Recognition of very short patch repair endonuclease by a minibinder

An exposed β-strand offers backbone hydrogen bonds to almost any strand that lies alongside it, so recognizing one in particular is a problem of side chains. On bacterial very short patch repair endonuclease, the site combines such a strand with neighbouring helices, and it mixes acidic, basic and nonpolar groups at close quarters.

Target sequence: MVDIHDKKTRSRNMSAIKSTDSKPEKLLRKALFAKGYRFRKNVKTLPGTPDIVLAKYRTCILVHGCFWHMHENCHLFKLPSTRKEFWKAKLLENRSRDMTAQSELLAQGWKVIIVWECSLKGKNKLSLLDVTERLEEFLTVPRVHARALEIR

Starting minibinder, 91 residues: GLKEEVEKLVEELKKEYNKTVEELELEAKIDVKGFITPEYVYYILEVKEKKGSFVKRIQLKKEEVEESKEDVKEAMEEFLILAKRREIRNQ

A model of the two together, with the target as the first chain:
């Protein structure tokens, strides 16, 4: 198995992922890897299948697409105009599962970071430097109680 | 009861944080909330900066609420201090 931790892949994967404009979690992974962080990705054994798990810091990162996770008041979220009741119910169910997964991760002693797609892509995006600096600040905060950070 | 206890801490947090915002000359806008579910109590601090909005959420078991008050205050204050450091850097 070759994953992003095991290869000289920090720069190699970055060039192969020129289409990263379509995948915000890959942008974030690339930035963290370039800064020297090592992590597991898409860990299915944890609630919510976190996109990035930094075991050294007991921290899970979930990168939320603004449509699928119903990011209200966001330019990247608009409820479809057809079948509104179906889509609203579907998206509310997703949000309920999101909250349950986050609560379970916190209860298991993980710090949780939620990074919204709109903070990484689109007209209101933050620079990757701004995002990674905020993540780094949170990674070193002592775990006193179950806590989460959202970057939106 | 528990509801009154949570509401009291939220008011204390708002008071303390407004004072900290003034002392640090913080430009960001702050909101503090607390709420109770069947399983947990949550304290929420939102910091609205010029670029982006950042939310810290603290999840407590109901039996932890009273003993955790000072830890919650410390964690929330730290979040504000970090926000000011970012403002200084971005000037």
């Amino acid at each position: 198995m070759v994953d992003i931790h095991d290869k000289k892949t920090r720069s190699r994967n970055m060039s192969a992922i020129k289409s990263t404009d379509s995948k915000p979690e890959k942008l974030l992974r690339k930035a963290l890897f370039a800064k020297g962080y090592r992590f597991r990705k898409n860990v299915k054994t944890l609630p919510g299948t976190p996109d990035i798990v930094l075991a050294k810091y007991r921290t899970c990162i979930l990168v939320h697409g603004c449509f699928w996770h119903m990011h209200e008041n966001c330019h990247l979220f608009k409820l479809p105009s057809t079948r509104k009741e179906f889509w609203k119910a579907k998206l509310l169910e997703n949000r309920s599962r999101d909250m349950t997964a986050q609560s379970e991760l916190l209860a298991q002693g993980w710090k949780v970071i939620i990074v919204w797609e709109c903070s990484l892509k689109g007209k209101n995006k933050l620079s990757l430097l701004d995002v990674t600096e905020r993540l780094e600040e949170f990674l070193t905060v002592p775990r006193v109680h179950a806590r989460a950070l959202e970057i939106r | 009861g528990l509801k009154e206890e949570v509401e009291k801490l939220v008011e204390e947090l708002k008071k303390e944080y407004n004072k900290t915002v003034e002392e640090l000359e913080l430009e960001a806008k702050i909101d503090v909330k607390g709420f109770i579910t069947p399983e947990y109590v949550y304290y929420i601090l939102e910091v609205k900066e010029k670029k982006g909005s950042f939310v810290k959420r603290i999840q407590l078991k109901k039996e932890e609420v009273e003993e955790s008050k000072e830890d919650v205050k410390e964690a929330m204050e730290e979040f504000l201090i970090l926000a000011k450091r970012r403002e200084i850097r971005n000037q």

All structures and binding outcomes described here come from prediction, not measurement.

In the starting complex, binder residues S53, V55, R57 and Q59 of strand 3 pair through their backbones with target residues R152, E150, A148 and A146, respectively. The binder's helix 2 lies against target residues R134, E137, H145, R147 and L149. Each design makes substitutions in the best binder so far, called the parent, and is compared with it.

1. The E11K and E39K design, modelled in complex with the target, seems to bind about as well as the parent. Binder position 11 lies in helix 1 and position 39 in a loop, and neither keeps a steady contact with the target as glutamate or as lysine. These charge reversals are presumably too remote to matter. The starting design remains the parent.

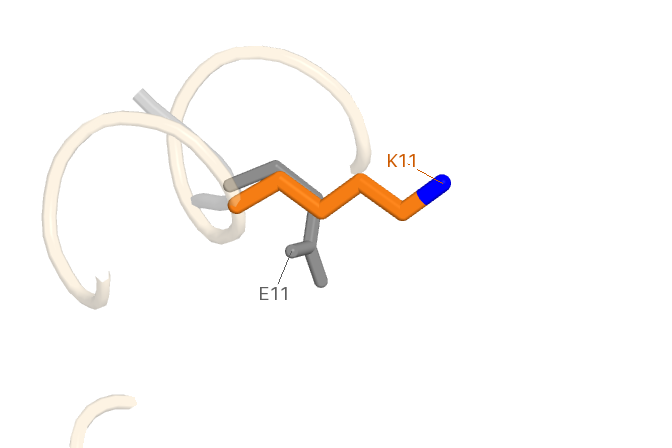
E11K, with no target residue near enough to draw; close-ups show the old side chain in gray, the new one in orange and target residues in blue. Each close-up shows one of several predicted models, with close polar atoms joined by dashes; the discussion ignores those that don't recur across predictions.

2. With R57L and L82Y, predicted affinity worsens greatly. In the parent, binder R57 hydrogen-bonds to target Q102 and rests on target A148, while L82 in helix 2 lies against target E137. Leucine cannot make that hydrogen bond, and tyrosine needs more room than leucine. Either could be responsible, but the variant cannot be placed reliably on the target, and neither substitution is kept.

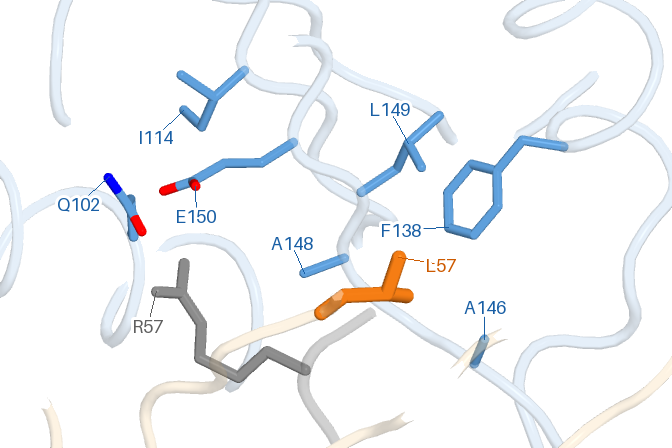
R57L with target residues Q102, I114, F138, A146, A148, L149 and E150.

3. When E22K and M76Q are introduced, modelled binding drops steeply. Neither E22 in binder helix 1 nor M76 in helix 2 has a steady target contact in the parent, and the variant has no dependable bound arrangement, so the contacts do not explain the loss. A polar glutamine in place of methionine might disturb the binder's own packing, but that is conjecture. The parent stands.

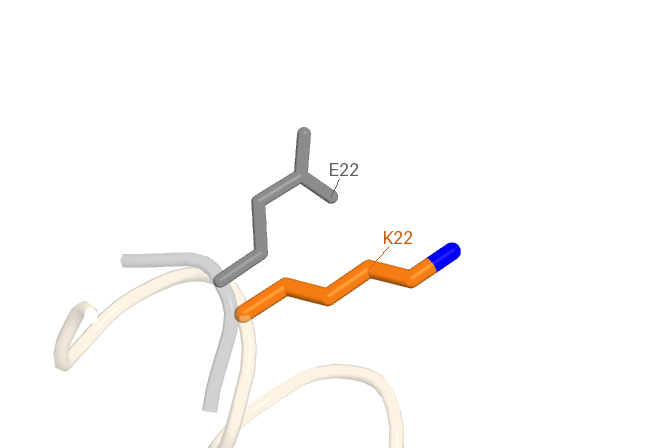
E22K laid onto the parent's pose, with no target residue near enough to draw.

4. R57Y and E78F are expected to weaken the complex severely. The parent uses R57 to hydrogen-bond to target Q102, and E78 in helix 2 to form a salt bridge with target R147. Both charged, flexible side chains give way to neutral rings, which plausibly suit these polar partners less well. No trustworthy complex emerges to show the new contacts, and the pair is discarded.

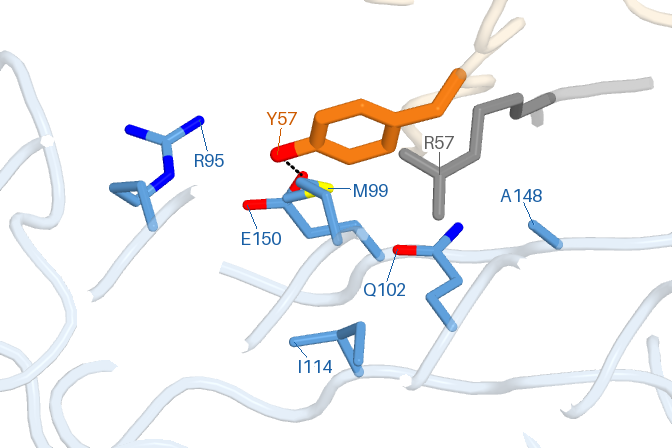
R57Y with target residues R95, M99, Q102, I114, A148 and E150.

5. According to the prediction, Y42Q and K56Y make the binder neither better nor worse at holding the target. In strand 3, K56 sits near the like charge of target R147, whereas tyrosine hydrogen-bonds to that arginine and meets target F138. However, position 42 in strand 2 gives up a faint contact with target S103, binder F54 leaves target L126, and binder R57 loses its bond to target Q102. Gains and losses may cancel, and the parent is unchanged.

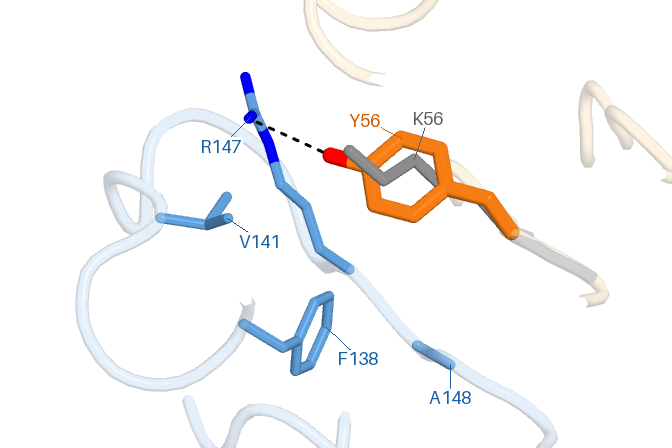
K56Y with target residues F138, V141, R147 and A148.

6. Against the parent, S53D with R86Q is computed to bind far more weakly. Binder S53 pairs with the backbone of target R152, and R86 in helix 2 forms a salt bridge with target E137 while lying against target R134. Glutamine removes a like charge beside R134 but also forfeits the bridge, and aspartate is generally a poor strand former. The variant's placement is too uncertain to tell these possible costs apart, and it is set aside.

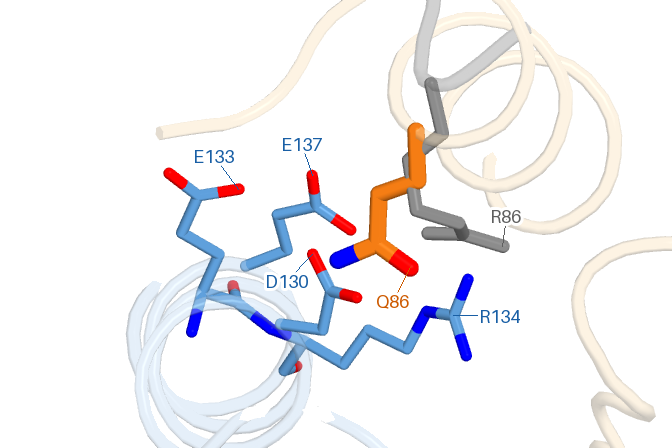
R86Q laid onto the parent's pose, with target residues D130, E133, R134 and E137.

7. Modelled with the target, the V55A and R86E design appears to be a much weaker binder. In the parent, V55 lies against target E150 within the strand pairing. Alanine offers less surface and favors strands less, while glutamate at binder position 86 cannot form the salt bridge to target E137. Both explanations are inferences, since the variant finds no well-defined position. The parent is retained.

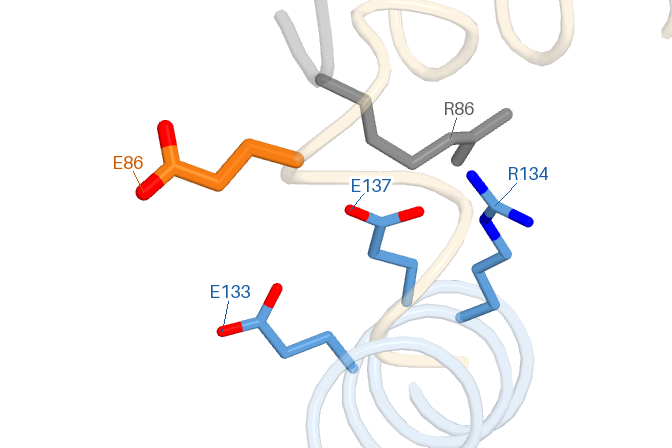
R86E laid onto the parent's pose, with target residues E133, R134 and E137.

8. With S53D and E78I, computed affinity falls sharply. The parent's S53 rests against target R152, and its E78 pairs with target R147, a salt bridge that isoleucine cannot make. Aspartate might seem a natural partner for R152, yet neither design containing S53D yields a reliable complex. Each carries a second substitution, so the aspartate cannot be singled out. Neither change is carried forward.

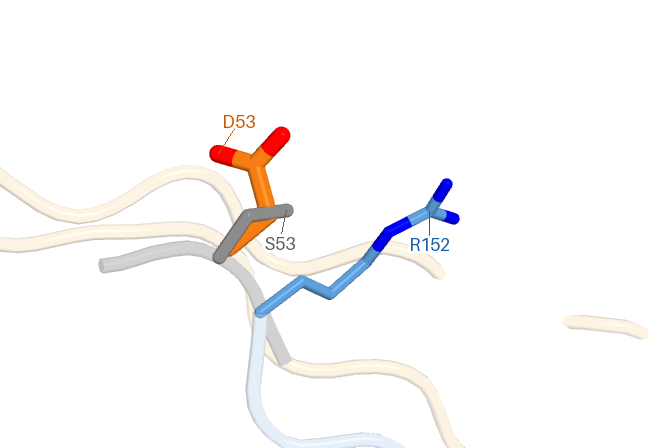
S53D laid onto the parent's pose, with target residue R152.

9. When K56L and A75T are introduced, modelled binding rises. Leucine removes the positive charge near target R147 and only brushes target F138 and A148. In helix 2, where A75 scarcely reaches R147, threonine lies against it and forms a hydrogen bond. Binder F79 gains contact with target F138 and V141, and binder F54 trades target L126 and R134 for L149, although binder S53 loses its packing against target R152. A better environment for R147 and closer nonpolar packing probably contribute, but neither substitution is tested alone. This design becomes the parent.

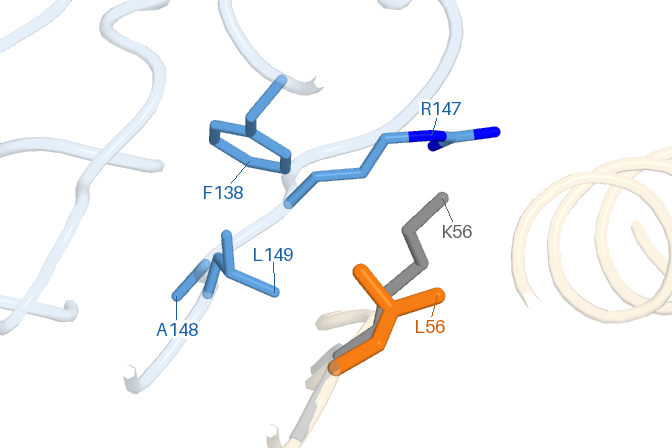
K56L with target residues F138, R147, A148 and L149.

10. F79I and R89V, both in helix 2, are expected to weaken the complex. The ring of binder F79 lies against target F138 and V141, and binder R89 forms a salt bridge with target E133. Neither replacement keeps a steady contact. Isoleucine is nonpolar but apparently lacks the reach of phenylalanine, and valine has no charge to offer. The parent stays.

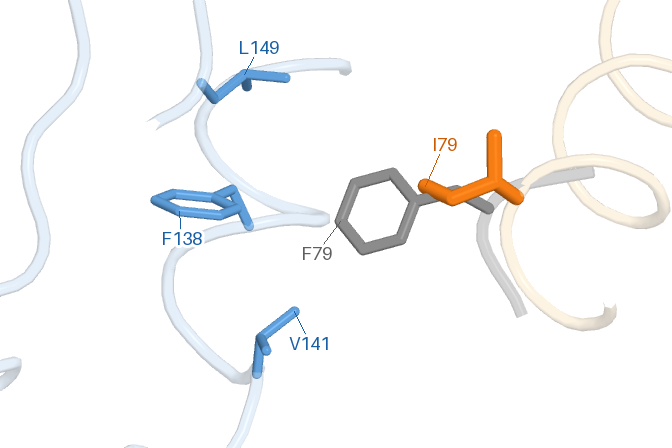
F79I with target residues F138, V141 and L149.

11. According to the prediction, Y40Q and R86E make the binder worse at holding the target. Binder loop position 40 loses its light touch on target S103 and A107. E86 forms a salt bridge with target R134, but gives up the one to target E137 and approaches the like charge of target D130. The binder shifts: its F54 and L56 find new packing, while its V55 stops resting on target E150 and its R57 loses the bond to target Q102. Satisfying one charge may thus come at the expense of contacts along the strand. The design is not kept.

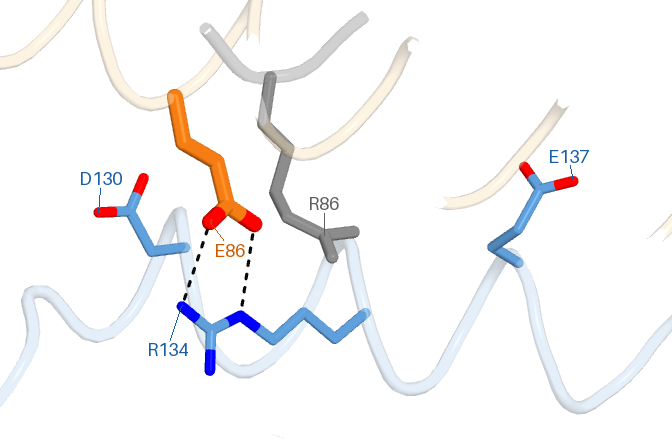
R86E with target residues D130, R134 and E137.

12. Relative to the parent, R57E with E64V is predicted to bind far more weakly. Glutamate at binder position 57 maintains backbone pairing, but loses arginine's hydrogen bond to target Q102 and the salt bridge to target E150 present in this parent. Binder Q59 also loses its packing against target S103, and new contacts elsewhere do not compensate. Position 64 in helix 2 has no steady target contact before or after, so the charge reversal is the likelier cause. Both substitutions are dropped.

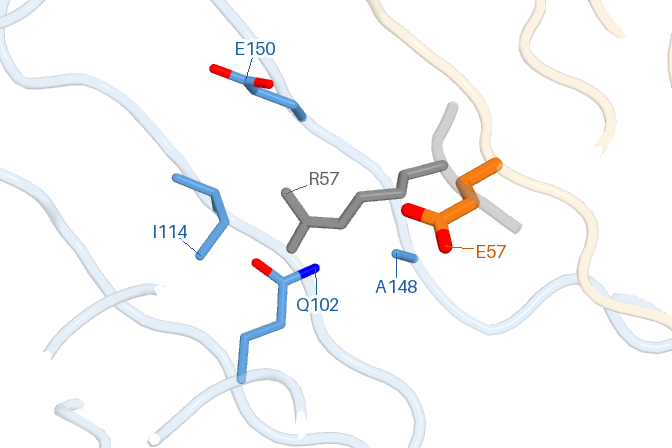
R57E with target residues Q102, I114, A148 and E150.

13. The L56F and R86L design, as modelled, seems a weaker binder. F56 meets target F138 and L149, a fuller contact than leucine makes, and L86 lies against target R134 and E137 without a salt bridge. Despite some gains elsewhere, binder V55, S68 and F79 lose their packing against target E150, H145 and F138, respectively. The new ring may compete with F79 for the same surface, or the missing bridge may be the greater cost. The parent is retained.

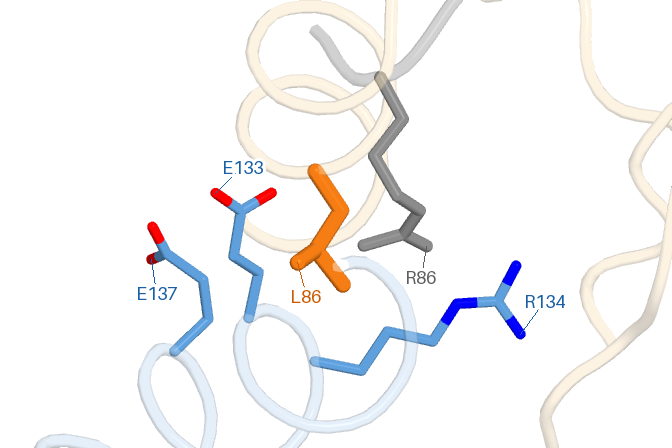
R86L with target residues E133, R134 and E137.

14. With V55D and Q59Y, both in strand 3, predicted affinity worsens greatly. D55 gains a salt bridge to target R152, but puts a negative charge beside target E150, where valine provides packing. Y59 keeps contact with target L106 and exchanges packing on target S103 for A146. Both backbone pairings survive, while binder R57 loses its bond to target Q102. Strand pairing alone seems unable to offset poorly matched side chains, and the design is discarded.

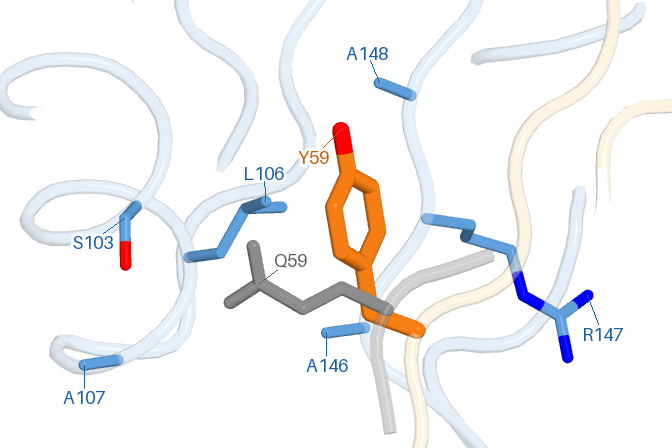
Q59Y with target residues S103, L106, A107, A146, R147 and A148.

15. When P38E and E77K are introduced, binding rises in the model. Neither position 38, in a binder loop, nor position 77, in helix 2, touches the target steadily before or after, so direct contacts do not explain the gain. An effect on loop conformation or on the binder's charge distribution is possible. This design, which also carries K56L and A75T, becomes the parent.

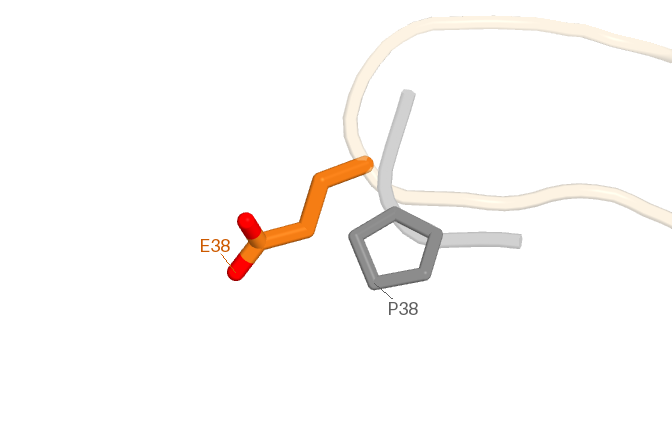
P38E, with no target residue near enough to draw.

16. V55E and R57E are expected to weaken the complex. Both glutamates keep their backbone hydrogen bonds. However, E55 replaces valine's packing against target E150 and R152 with a like charge near E150, and E57 loses arginine's links to target Q102 and E150. Binder Q59 also loses its hydrogen bonds to target S103. As in designs 12 and 14, acidic groups seem ill suited to this face of strand 3. The parent stands.

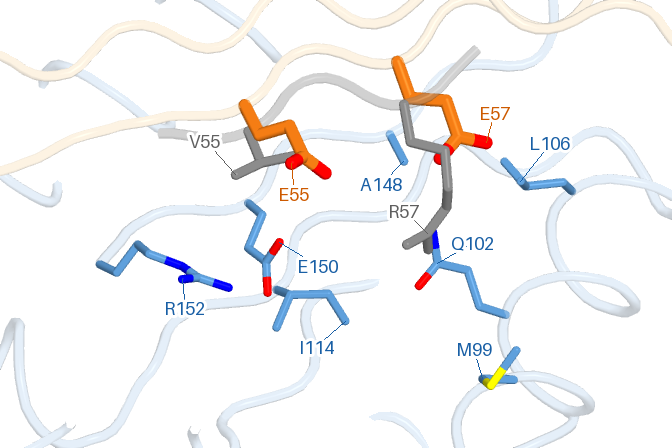
R57E and V55E with target residues M99, Q102, L106, I114, A148, E150 and R152.

17. Compared with the parent, Y42F with E67K is about equivalent in predicted binding. Binder position 42 grazes target S103 with or without its hydroxyl, which suggests that the group contributes little. Position 67 in helix 2 has no steady target contact with either charge. Binder D71 gains a contact with target V144 to no evident benefit, and the parent is kept.

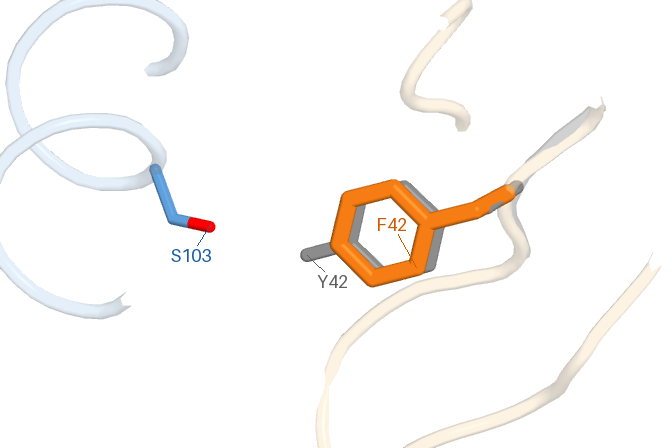
Y42F with target residue S103.

Design 15 is the best overall. It carries P38E, K56L, A75T and E77K, its interface is modelled with confidence, and it is predicted to bind far better than the starting design.

Final sequence: GLKEEVEKLVEELKKEYNKTVEELELEAKIDVKGFITEEYVYYILEVKEKKGSFVLRIQLKKEEVEESKEDVKETMKEFLILAKRREIRNQ

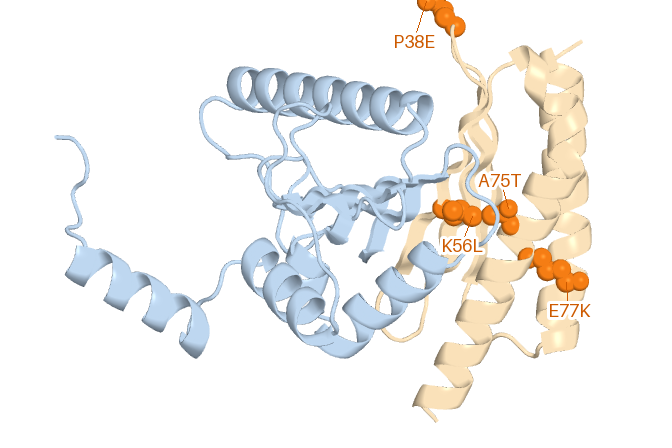
The whole final complex, with the target in pale blue, the binder in pale orange and side chains that differ from the start as orange spheres.

The predictions favor a binder that pairs a strand with target residues A146 to R152 and matches the side chains around them. On that binder strand, they favor a nonpolar valine at 55 against target E150 and R152, an arginine at 57 that reaches target Q102 and E150, and a glutamine at 59 that hydrogen-bonds to target S103. Binder S53 continues the pairing, and binder F54 covers target L149.

Around target R147, the favored binder combination is a neutral leucine at 56 with a hydrogen-bonding threonine at 75, while binder D71 supplies a countercharge. Farther along helix 2, the predictions favor an aromatic ring at 79 for target F138 and V141, and arginines at 86 and 89 for the acidic patch of target E133 and E137. Binder E38 and K77 are favored as a pair, for reasons the contacts leave open.

The predictions disfavor designs with acidic residues at binder positions 53, 55 or 57, and those that replace binder R57, E78, F79 or R86. Because every substitution comes with a partner, these cautions are best supported at R57 and R86, where several different replacements all accompany weaker predicted binding.